User: How does a nanobody grip a site where an exposed, acidic strand runs beside a helix, mixing charges, backbone groups and greasy side chains? The target is a RimP N-terminal domain-containing ribosome maturation protein from Lachnospiraceae.

Target: MRHEIKKIAKITDELTTFFLEYNAKIVEIKLEETGENKIISVLAKQIDNVDEVIKEIKEHLSYERAIEMEEYYWELTGESECHDGLSLVGVMVDEASLDYSIEDSFVYVELIRKHEVQRKKK

Starting nanobody: QVQLVESGGGSVQAGGSLRLSCAASGKVSIINNLGWFRQAPGKEREGVAALYTGKGTTYYADSVKGRFTVSLDNAKNTVYLQMNSLKPEDTALYYCAASVLLQPVGLDESKYDYWGQGTQVTVSA

Advisor: It must replace the water around those polar groups with suitable partners. All structures and binding effects here are computed, not measured. Numbering runs sequentially along each chain, without an antibody scheme.

In the binder's CDR1, Lys27 forms a salt bridge with target Asp99. In CDR3, Leu102 pairs backbones with target Ala96, Gln103 hydrogen-bonds to the backbone of target Asp94 and Ala96, and Lys111 pairs with target Glu95.

User: What does I30P do in CDR1?

Advisor: Predicted affinity decreases. Ile30 lay against target Asp99, whereas proline meets Ile54, Leu98 and Tyr100. Binder Gln103 loses its bond to target Asp94, so the rigid ring may shift the pose unfavorably.

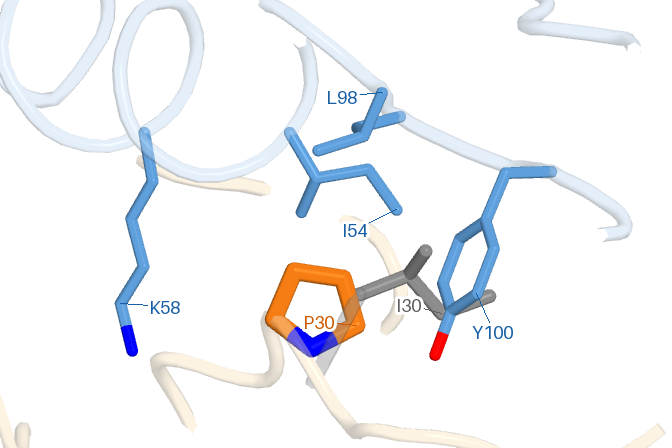
I30P near target Ile54, Leu98 and Tyr100, with the old binder overlaid on the new pose: old side chain gray, new orange, target residues blue. The close-ups each come from a single predicted structure, whose polar contacts are dashed; the description keeps to bonds found in a majority of the models.

User: And S29N with V100R?

Advisor: This mutant comes out ahead in the prediction and becomes the working design. Asn29 keeps serine's contact with target Tyr100 and adds a hydrogen bond to its backbone. In CDR3, Arg100 rests against target Ser97, which valine only grazed. Either could be responsible.

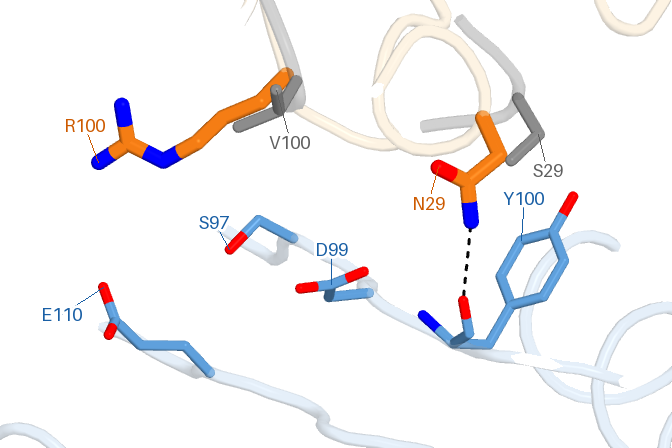
S29N and V100R near target Ser97, Asp99 and Tyr100.

User: What about K27S with L102Y?

Advisor: It is a far poorer predicted binder, with no reliable pose. Serine cannot keep the salt bridge to target Asp99, and tyrosine may crowd leucine's place beside target Leu61 and Leu98.

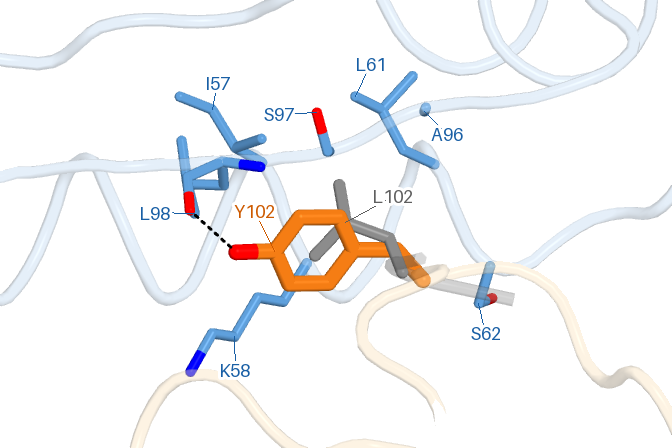
L102Y near target Leu61, Ala96 and Leu98.

User: How do I30R, L101I and P104K fare?

Advisor: Predicted affinity decreases sharply. Arg30 gains a salt bridge to target Asp99 while binder Lys27 loses its own, suggesting competition. Ile101 still meets target Glu95, Lys104 hardly engages, and binder Gln103 loses its bond to target Asp94.

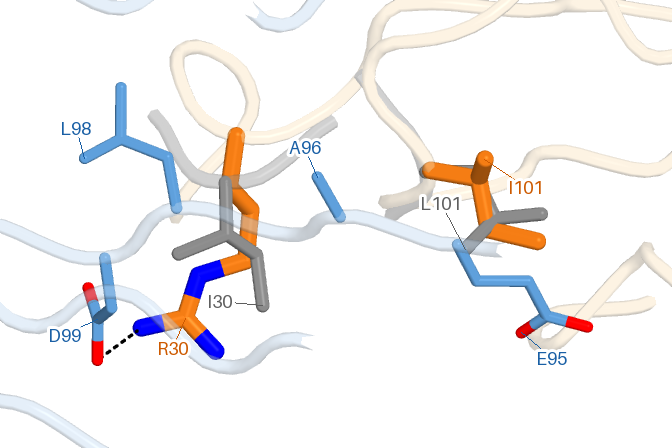
I30R and L101I near target Glu95 and Asp99.

User: And K27R, L101Y and Q103N?

Advisor: They come out far behind in the prediction, without a dependable pose. Shorter Asn103 may miss the target backbone that glutamine reached, though the larger residues at 27 and 101 could also interfere.

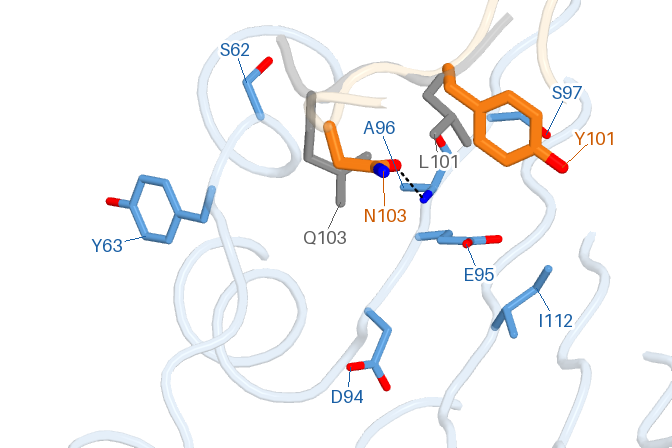
Q103N and L101Y near target Asp94, Glu95 and Ala96.

User: What follows from K27Y, L102M and P104V?

Advisor: Together they are predicted to be very harmful. Met102 extends to target Ile57 and Lys58, and Val104 remains peripheral. Tyr27 replaces the salt bridge to target Asp99 with a hydrogen bond, and binder Asn29 loses its backbone partner. Those polar losses may outweigh the added packing.

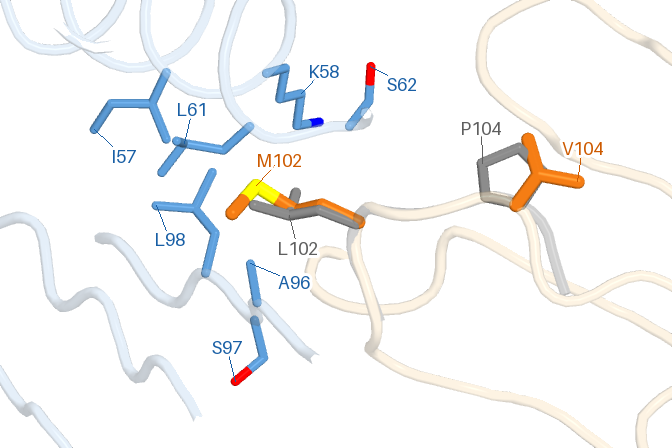
L102M and P104V near target Ile57, Lys58 and Ser62.

User: What about L101F alone?

Advisor: The mutant is a poorer predicted binder. Phenylalanine lies against target Glu95 as leucine did, finding no new partner. CDR1 contacts rearrange and binder Leu102 leaves target Ser97, so the ring may disturb its neighbors.

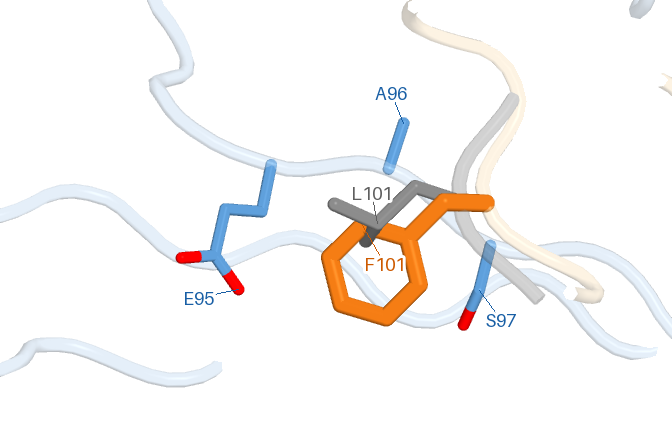
L101F near target Glu95, Ala96 and Ser97.

User: And Y52N, L102G and P104L?

Advisor: Predicted affinity decreases greatly, and no trustworthy pose emerges. Tyr52 in CDR2 and Pro104 only brushed target Ser62, so stripping away Leu102's nonpolar side chain is the likeliest cause, though it is not isolated.

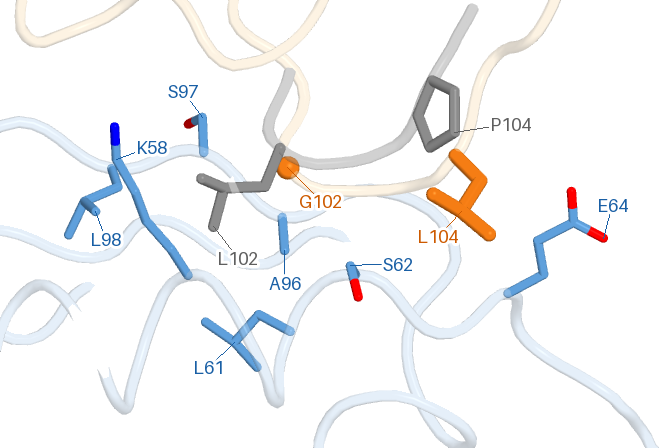
L102G and P104L near target Leu61, Ser62 and Leu98.

User: How does I30M with L101I compare?

Advisor: It comes out behind in the prediction. Met30 keeps the contact with target Asp99, but Ile101, branched close to its backbone, only skims Glu95. Binder Asn29 also loses its bond to target Tyr100.

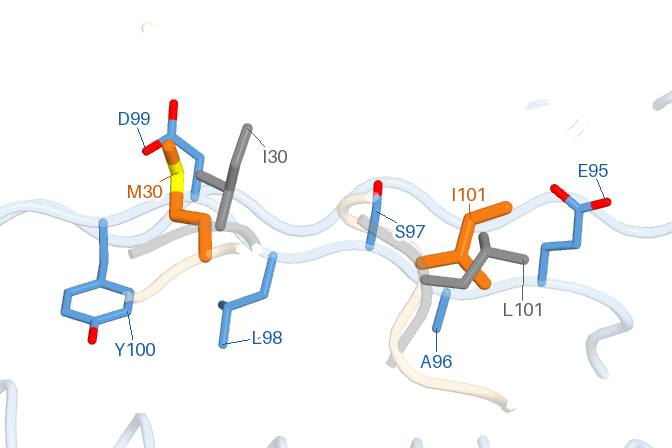
I30M and L101I near target Glu95 and Asp99.

User: What does Q103I do?

Advisor: It is predicted to be very harmful, leaving no credible pose. Isoleucine's side chain cannot replace glutamine's hydrogen bonds to target Asp94 and Ala96, which suggests they help anchor CDR3.

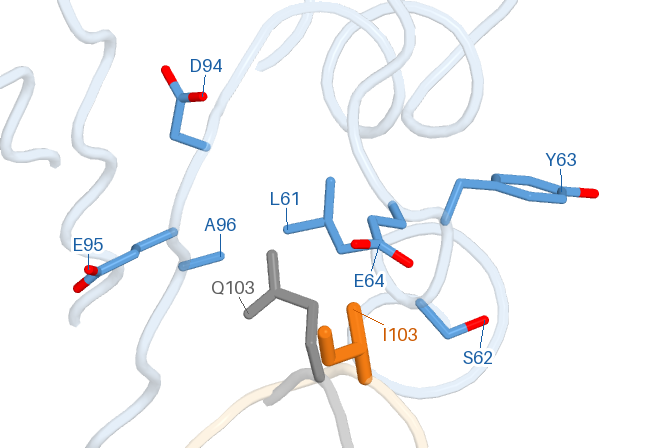
Q103I near target Asp94, Glu95 and Ala96.

User: And Q103K?

Advisor: Predicted affinity increases, making this the working design. Lysine trades glutamine's bonds for ones to the backbone of target Leu61, Tyr63 and Gly90, and also lies against Val93. Backbone carbonyls carry partial negative charge, which plausibly suits an ammonium group on a long, flexible stalk.

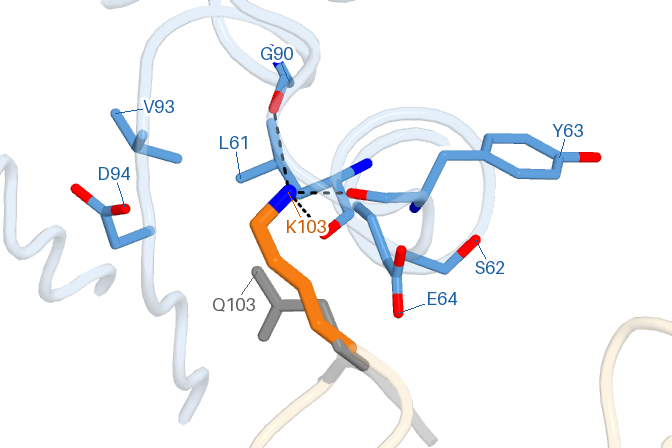
Q103K near target Leu61, Tyr63, Gly90 and Val93.

User: What about I30T, Y52W and L101F?

Advisor: This is a better predicted binder, and all three are carried forward. Thr30 keeps target Leu98 and Tyr100 but releases Ile54. Trp52 exchanges tyrosine's hydrogen bonds to target Ser62 for packing against Ser62 and Tyr63, while binder Asn32 bonds to target Lys58 and Ser62. Phe101 now reaches target Ile112. L101F alone was unfavorable earlier, so either its surroundings matter or the other substitutions compensate.

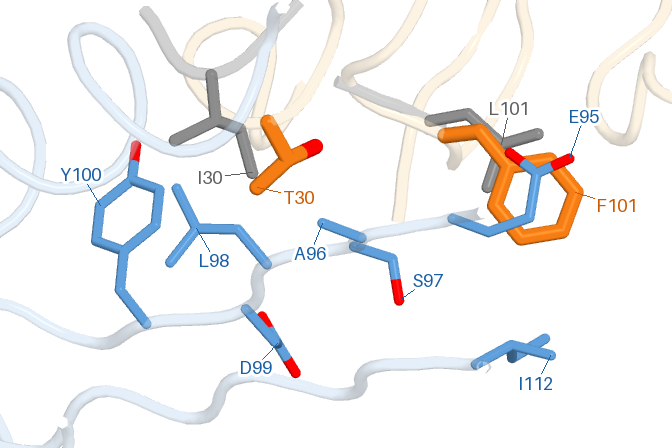
I30T and L101F near target Glu95, Leu98, Tyr100 and Ile112.

User: And N29L, I31W and K103N?

Advisor: The mutant falls far behind in the prediction. Leu29 loses the bond to target Lys58, and Trp31 stays marginal. Asn103 bonds to target Ala96 but gives up lysine's hold on Tyr63 and Gly90. A new salt bridge from binder Arg100 to target Asp99 does not rescue it.

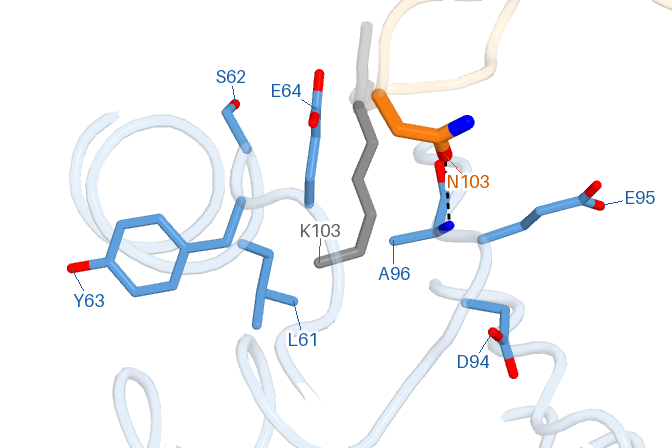
K103N near target Tyr63, Glu95 and Ala96.

User: What happens with K103W?

Advisor: Predicted affinity decreases steeply, with no convincing pose. The bulky, neutral ring probably cannot reach the target's Tyr63 and Gly90 backbone as lysine does.

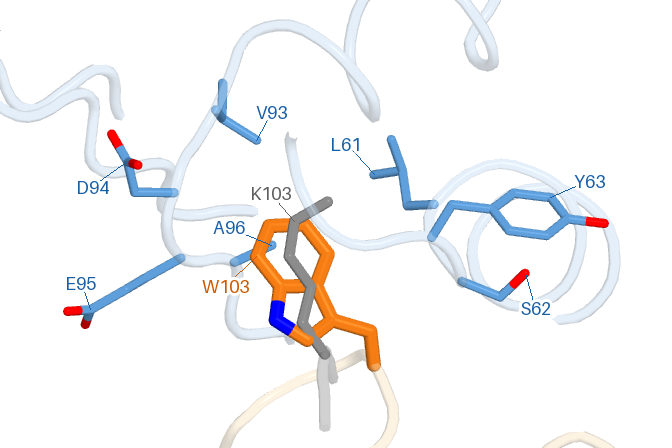
K103W near target Tyr63, Val93 and Asp94.

User: How about F101K with P104H?

Advisor: The pair is predicted to be harmful. Lys101 gains a salt bridge to target Glu95, and His104 bonds to Glu64, which proline scarcely met. However, the contact with target Ile112 disappears, as does binder Asn32's bond to target Ser62. Exposed polar pairs may repay little, since water competes for them.

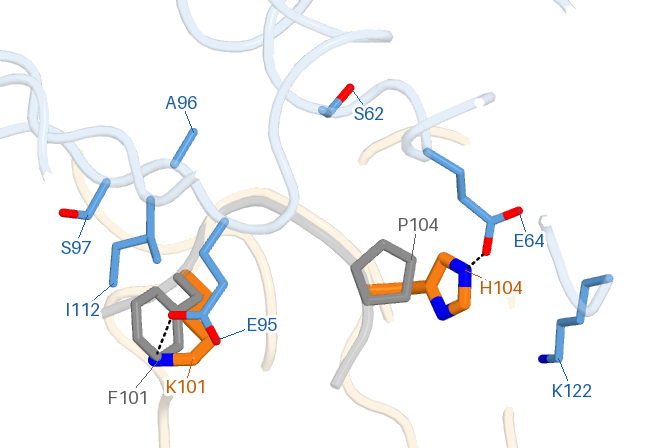
F101K and P104H near target Glu64, Glu95 and Ile112.

User: And L102F?

Advisor: It is a poorer predicted binder. Phenylalanine retains the backbone pairing with target Ala96 and adds contacts with Ile57, Lys58, Ser97 and Leu98. Binder Gln1 loses a bond to target Asp99, but other bonds appear, so the contacts do not readily explain the decline.

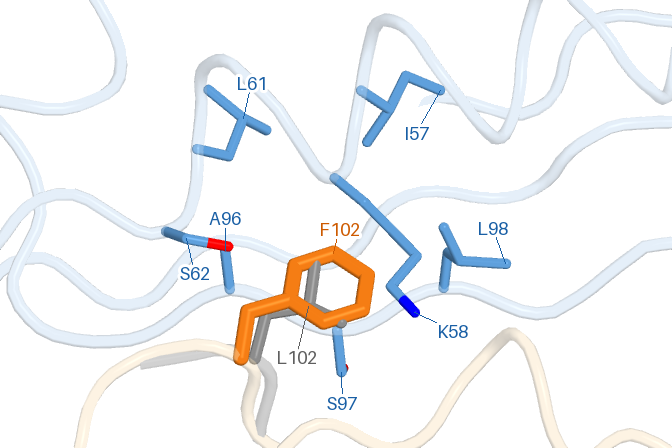
L102F near target Ile57, Lys58, Ala96 and Leu98.

User: What do T30I, R100P and K103Q give?

Advisor: They come out far behind in the prediction, and the pose is uncertain. Ile30 and Gln103 were both compatible with earlier poses, which casts suspicion on Pro100. It removes arginine's contact with target Ser97 and may distort CDR3.

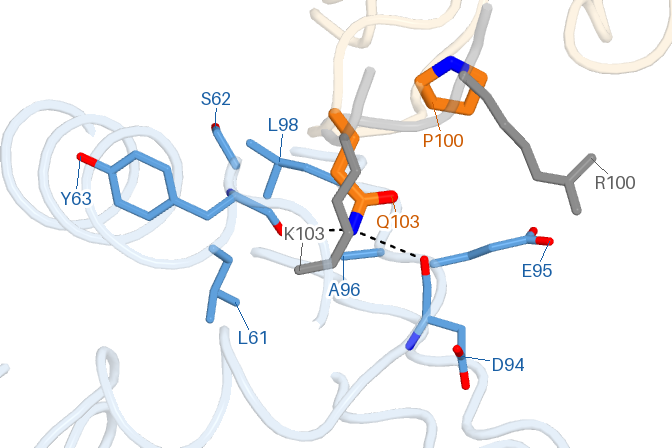
K103Q and R100P near target Tyr63, Glu95 and Leu98.

User: And T30F, W52Y and K103R?

Advisor: Predicted affinity decreases greatly. Phe30 keeps threonine's partners, Tyr52 bonds to target Ser62 but loses Tyr63, and Arg103 bonds to the backbone of target Leu61, Tyr63, Gly90 and Val93 while leaving Asp94 and Glu95. Binder Asn29 and Arg100 also lose contacts, so no single substitution can be blamed.

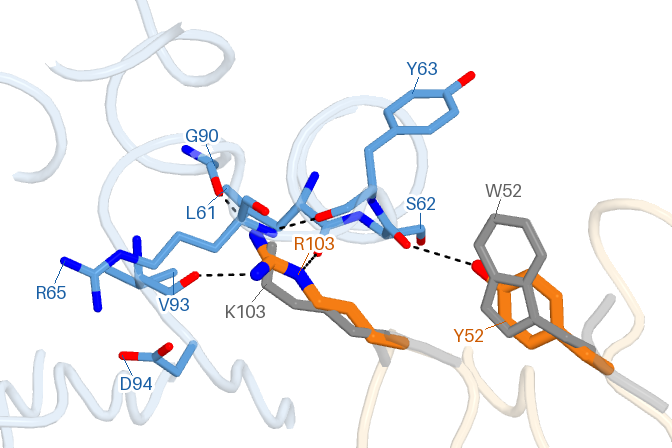
K103R and W52Y near target Ser62, Tyr63, Gly90 and Val93.

User: Which design is best overall?

Advisor: The one carrying S29N, I30T, Y52W, V100R, L101F and Q103K. It is a far better predicted binder than the start, with a confidently modelled interface.

Final nanobody: QVQLVESGGGSVQAGGSLRLSCAASGKVNTINNLGWFRQAPGKEREGVAALWTGKGTTYYADSVKGRFTVSLDNAKNTVYLQMNSLKPEDTALYYCAASRFLKPVGLDESKYDYWGQGTQVTVSA

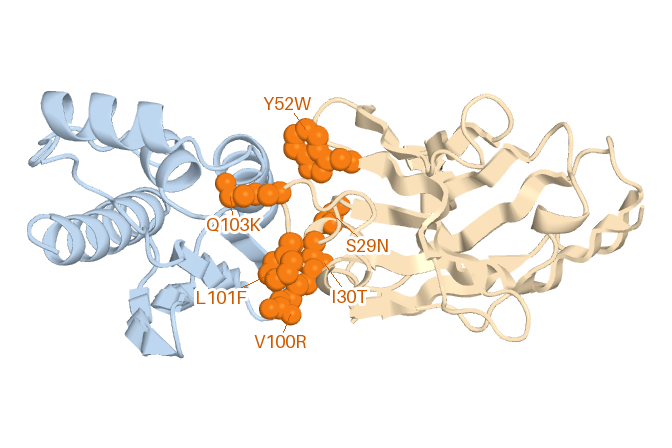
The whole final complex, with the target pale blue, the binder pale orange and side chains that differ from the start as orange spheres.

User: What does this target want from a binder?

Advisor: The predictions favor a CDR3 anchored to the target's backbone. Binder position 103 needs a long, slender hydrogen-bond donor, preferably lysine reaching target Tyr63 and Gly90. Position 102 does best as leucine, pairing backbones with target Ala96.

Around that core, they favor keeping binder Lys27 and Lys111 opposite target Asp99 and Glu95. Asn29 and Thr30 by target Tyr100, Arg100 by Ser97, Trp52 by Tyr63 and Phe101 by Ile112 are supported only in combination.

They disfavor isoleucine or tryptophan at 103, phenylalanine at 102 and proline at 30. Extra salt bridges or broader packing deserve caution when they displace contacts already in place.